Refining a nanobody against holo-[acyl-carrier-protein] synthase

The starting design is a nanobody of 118 residues that sits against a largely helical face of bacterial holo-[acyl-carrier-protein] synthase. The structures and the effects on binding described here are computed estimates, and none has been measured.

Target sequence: MEIGVDCIPISRFKNIEKNKNLLKKIFTEKEMEYCLKRKPSKQHFAVRFAAKEAILKALYPLNIILPLNQIEILNQEKTGQPYVNIKNLPKKLNIKLSLSHAGNMAIAHALIYK

Starting nanobody: QVQLQESGGGLVQAGGSLRLSCAGSGRTENIYQIAWFRQAPGKEREFVSSIRLIFGTTVYRDSVKGRFTIARDNAANAVYLQMNSLKPEDTAVYYCAAITDFFGGPYWGQGTQVTVSS

Residues are numbered sequentially along each chain, without an antibody numbering scheme. In the binder's CDR2, F55 nestles among target I8, R12, F13 and F49, I54 rests on target L22 and I26, and R52 forms a salt bridge with target E53. Binder Q33, F47 and S50 gather around target Y60. From CDR3, I99 lies along the target loop at I65, L66 and P67, and D101 meets target K25. Each new design is made from, and compared with, the best one so far, called the reference.

The first substitution is G104S in CDR3, and the predicted effect on binding is neutral. Neither glycine nor serine holds a lasting contact with the target. Nearby, binder P106 loses touch with target I65, at no evident cost. The starting design remains the reference.

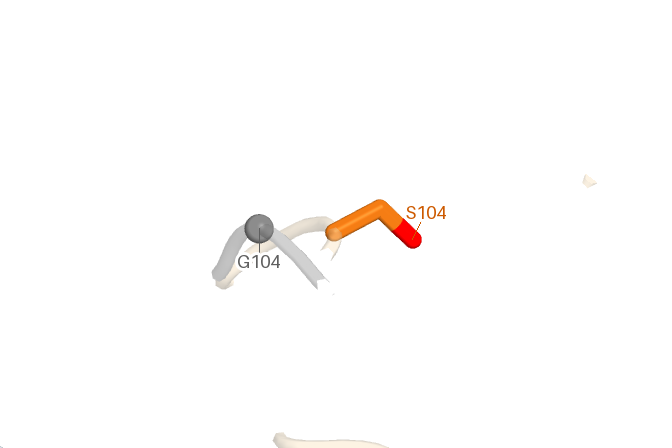
G104S is shown with no target residue near enough to draw, in close-up colours of gray for the old side chain, orange for the new and blue for the target. Each close-up shows one of several predicted models, with close polar atoms joined by dashes; some don't hold up in repeat predictions, and the text doesn't count them.

Think of R52N in CDR2 as a neutral substitution for predicted binding. Arginine lies against target E53 and pairs with its charge, whereas asparagine offers it a hydrogen bond. The even result suggests that this position does not need a salt bridge. The reference keeps R52.

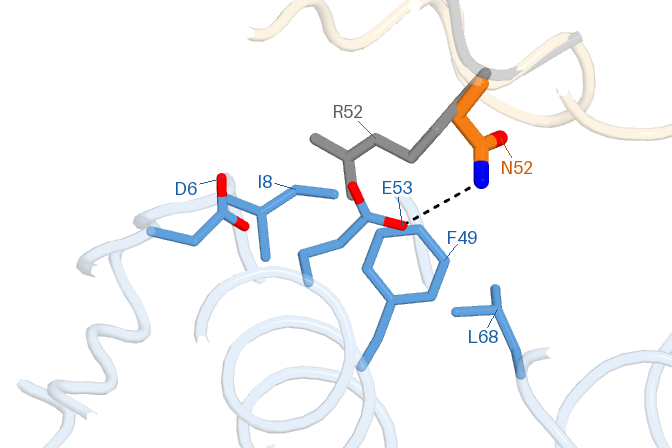
R52N is shown with target D6, I8, F49, E53 and L68.

With I99A in CDR3, predicted binding goes up against the reference. Alanine still meets target I65 and L66 but gives up P67, while binder F55 gains contact with target I26. A smaller side chain may let the binder settle more comfortably against the loop. I99A is carried forward.

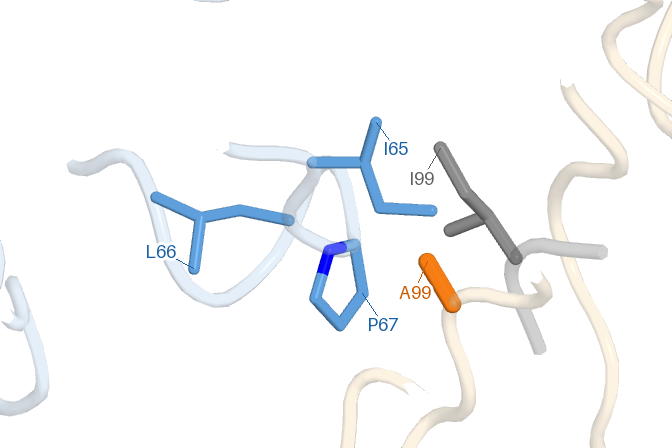
I99A is shown beside target I65, L66 and P67.

F103E, also in CDR3, is expected to raise affinity for the target. The phenylalanine has no stable partner there, and the glutamate only grazes target N88. Elsewhere, binder R52 gains contact with target L56, and binder R45 loses target N63. These contacts do not clearly explain the gain, though glutamate would suit a position facing water. F103E joins the reference.

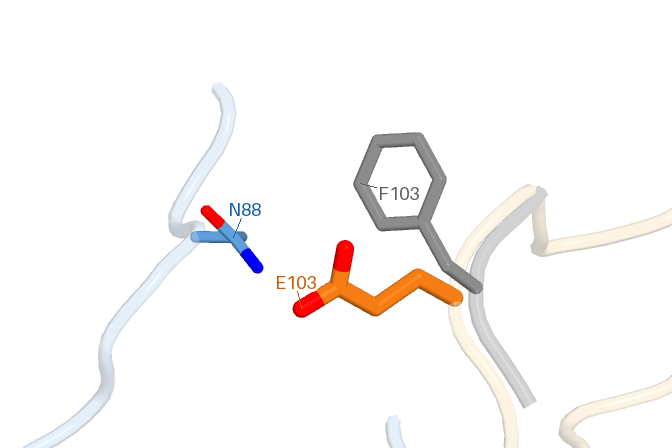
F103E is shown with target N88.

The binder bearing G104S on this new background is predicted to engage the target about as tightly as the reference does. Position 104 again has no consistent target partner with either residue, and glycine stays.

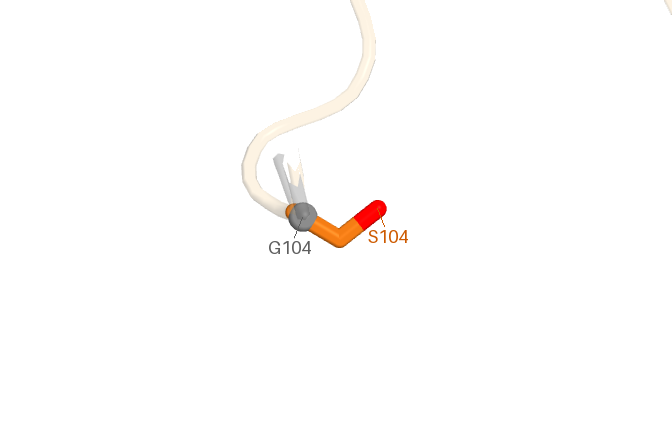
G104S is shown with no target residue in drawing range.

The predicted affinity conferred by D101L in CDR3 trails that of the reference. Aspartate lightly brushes target P67, N69 and Q70, whereas leucine leans on target K25, and binder R52 loses its contact with target L56. A hydrophobic side chain may be a poor substitute for an acid near lysine and amide groups. D101 is retained.

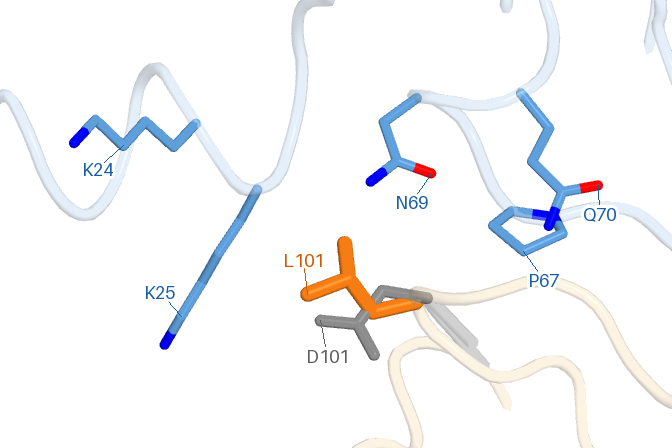
D101L is shown among target K24, K25, P67, N69 and Q70.

R52L and F102N are evaluated together, and the prediction for binding is favorable. Leucine gives up the arginine's salt bridge to target E53, its hydrogen bond to Y60 and its contact with L56, and instead fits against target E53 and L68. At binder position 102, a glancing contact with target Q70 becomes a backbone hydrogen bond. Binder T57 also gains a hydrogen bond to target E53, while binder A97 and D101 settle against target I65 and K25, respectively. Neither substitution can be credited alone, and both are carried forward.

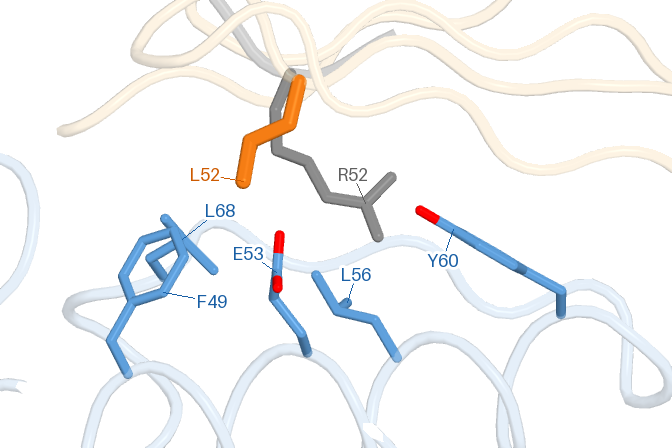
R52L is shown with target F49, E53, L56, Y60 and L68.

Think of T57R in CDR2 as a predicted upgrade to binding. Threonine offers only its hydrogen bond to target E53. The longer arginine forms salt bridges with target D6 and E53, donates a hydrogen bond to the backbone of C7, and lies against I8 and F49. Matching this acidic patch apparently outweighs both the nearby positive charge of target R12 and the loss of contacts from binder L52, A97 and D101 to target E53, I65 and K25, respectively. This design becomes the reference.

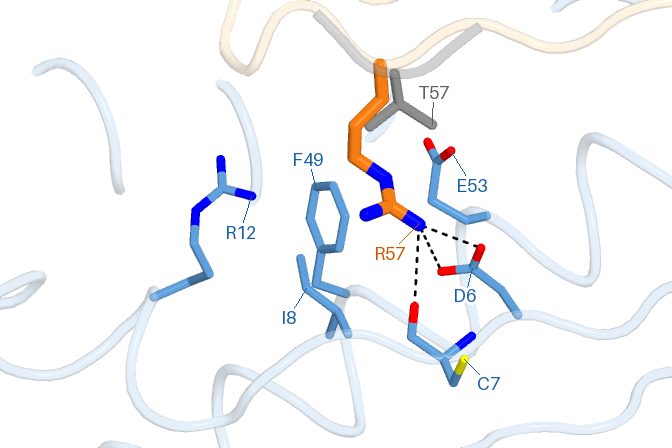
T57R is shown with target D6, C7, I8, R12, F49 and E53.

With D101L on the updated binder, predicted binding goes down against the reference. Leucine again rests on target K25, replacing the aspartate's faint contacts with target K25, P67 and N69, and binder Y32 loses its hydrogen bond to that lysine. The repeated result supports the inference that this polar edge prefers aspartate, which is kept.

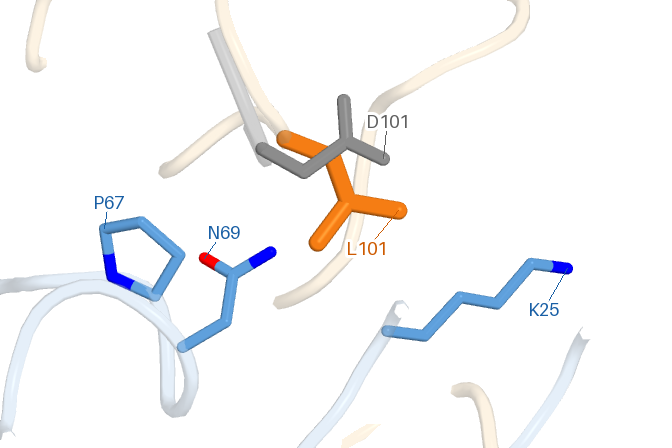
D101L is shown beside target K25, P67 and N69.

F55E and A97Y together are expected to lower affinity. Glutamate forms a salt bridge with target R12 and still meets F49, but loses the phenylalanine's contacts with I8, F13 and I26. Tyrosine presses on target I65, which alanine only skims. Around them, binder Y32 shifts from target K25 to L68, binder F37 gains target I65 as binder A99 loses it, and binder R45 leaves target N63. Placing a charge in a largely hydrophobic pocket is a plausible cause, although the pair does not isolate it. Neither substitution is kept.

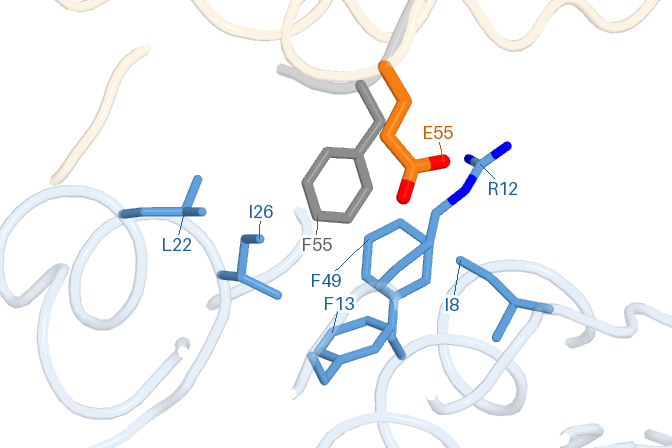
F55E is shown among target I8, R12, F13, L22, I26 and F49.

The binder bearing Y32F in CDR1 is modelled as holding the target about as tightly as the reference does. The ring still lies against target K25, and the hydrogen bond to that lysine disappears. That bond therefore seems to add little, so its loss alone is unlikely to explain the D101L result. The reference keeps Y32.

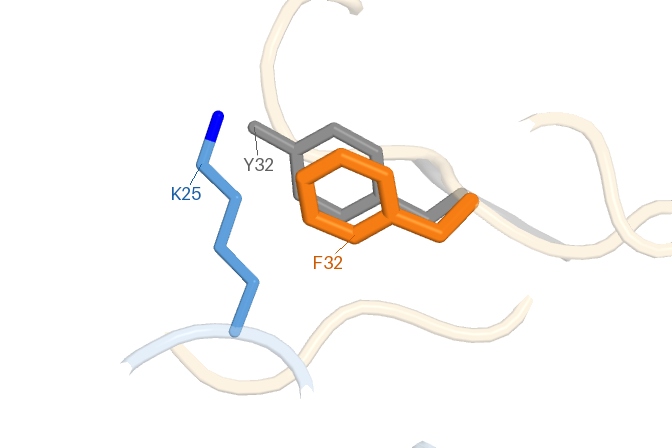
Y32F is shown with target K25.

The computed affinity conferred by I54W in CDR2 falls short of that of the reference. Isoleucine touches target L22 and I26, while tryptophan keeps only L22, and the hydrogen bond from binder Y32 to target K25 is lost. The broad, rigid ring probably fits this helical surface less well than a compact branched chain. I54 stays.

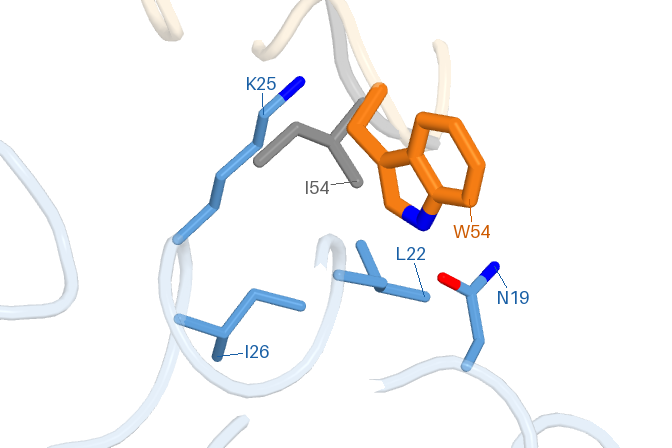
I54W is shown with target N19, L22, K25 and I26.

N102G in CDR3 is evaluated next, and the computed call is neutral. In this comparison, asparagine and glycine both make only slight contact with target Q70, which suggests that the asparagine side chain contributes little. The reference retains N102.

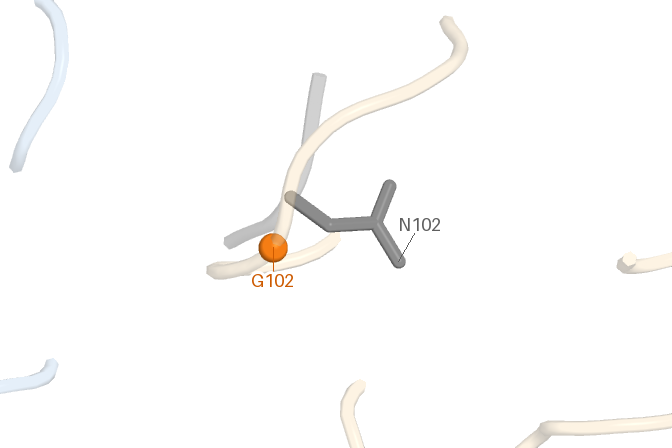
N102G is shown with no target residue close enough to draw.

Think of Q33N in CDR1 as an upgrade to predicted binding. Glutamine in the reference simply rests on target I65. Asparagine keeps that contact and adds hydrogen bonds to target Y60 and the backbone of L66. Being shorter by a methylene group, it appears to place the same amide where these partners can reach it. Q33N is carried forward.

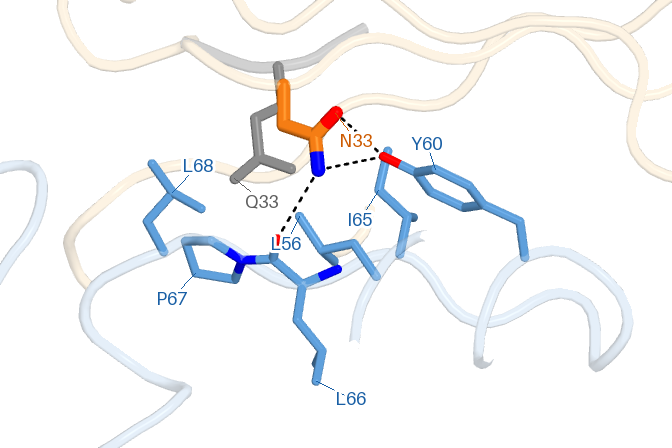
Q33N is shown with target L56, Y60, I65, L66, P67 and L68.

With F55L in CDR2, predicted binding drops relative to the reference. Phenylalanine spans target I8, R12, F13 and F49, but leucine reaches only F49. Binder R57 also loses its bonds to target C7 and E53, and binder N33 its hydrogen bond to target Y60, although binder I54 gains contact with target K25. Hydrophobicity alone seems insufficient here, and the ring may both fill the pocket and steady the surrounding interface. F55 is retained.

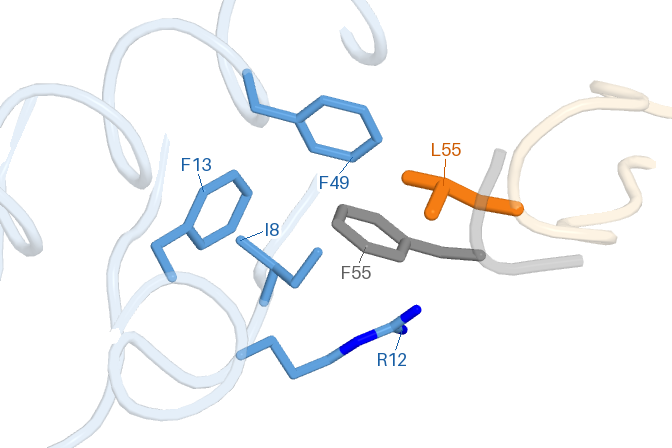
F55L is shown among target I8, R12, F13 and F49.

G104S in the present reference is expected to lower affinity. Neither residue has a persistent target contact, but with serine, binder N33 loses its hydrogen bond to target Y60 while binder I54 gains contact with target K25. Since the same substitution is neutral in earlier designs, the cost is probably indirect and dependent on the rest of the sequence. Glycine stays.

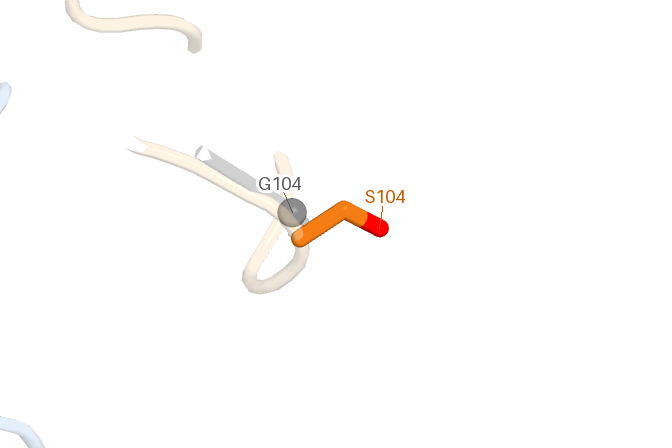
G104S is shown without target residues, as none lies near enough to draw.

The best design overall carries Q33N, R52L, T57R, I99A, F102N and F103E. It is predicted to bind far better than the starting nanobody, and its interface is modelled with confidence.

Final nanobody: QVQLQESGGGLVQAGGSLRLSCAGSGRTENIYNIAWFRQAPGKEREFVSSILLIFGRTVYRDSVKGRFTIARDNAANAVYLQMNSLKPEDTAVYYCAAATDNEGGPYWGQGTQVTVSS

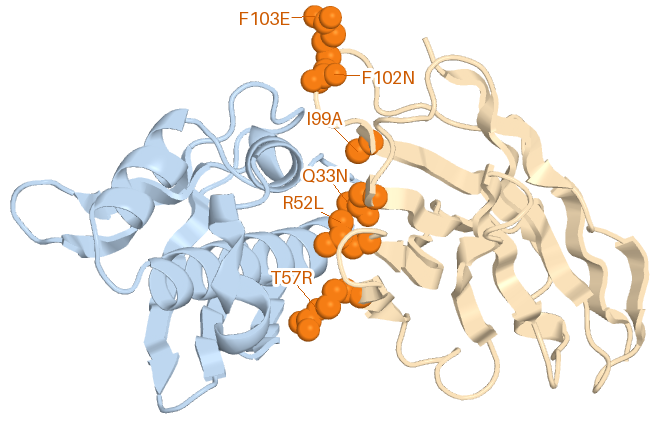
The whole final complex is shown with the target in pale blue, the binder in pale orange and the side chains that differ from the start as orange spheres.

Against this target, the predictions favor a binder anchored through CDR2. That means an aromatic F55 in the pocket of target I8, R12, F13 and F49, a compact hydrophobic I54 on target L22 and I26, and a long, positive R57 reaching target D6 and E53. Binder position 52 appears not to need a charge, and leucine there lies against target F49, E53 and L68. Around target Y60 and the loop from I65 to P67, the predictions favor shorter side chains, with binder N33 supplying hydrogen bonds and binder A99 a small nonpolar surface. In the rest of CDR3, they favor aspartate over leucine at 101, glutamate over phenylalanine at 103 and, in the final background, glycine over serine at 104. Binder position 32 accepts tyrosine or phenylalanine, and 102 accepts asparagine or glycine. The main changes they advise against are a bulky ring at 54, removal of the ring at 55, and a hydrophobic leucine at the polar edge around 101.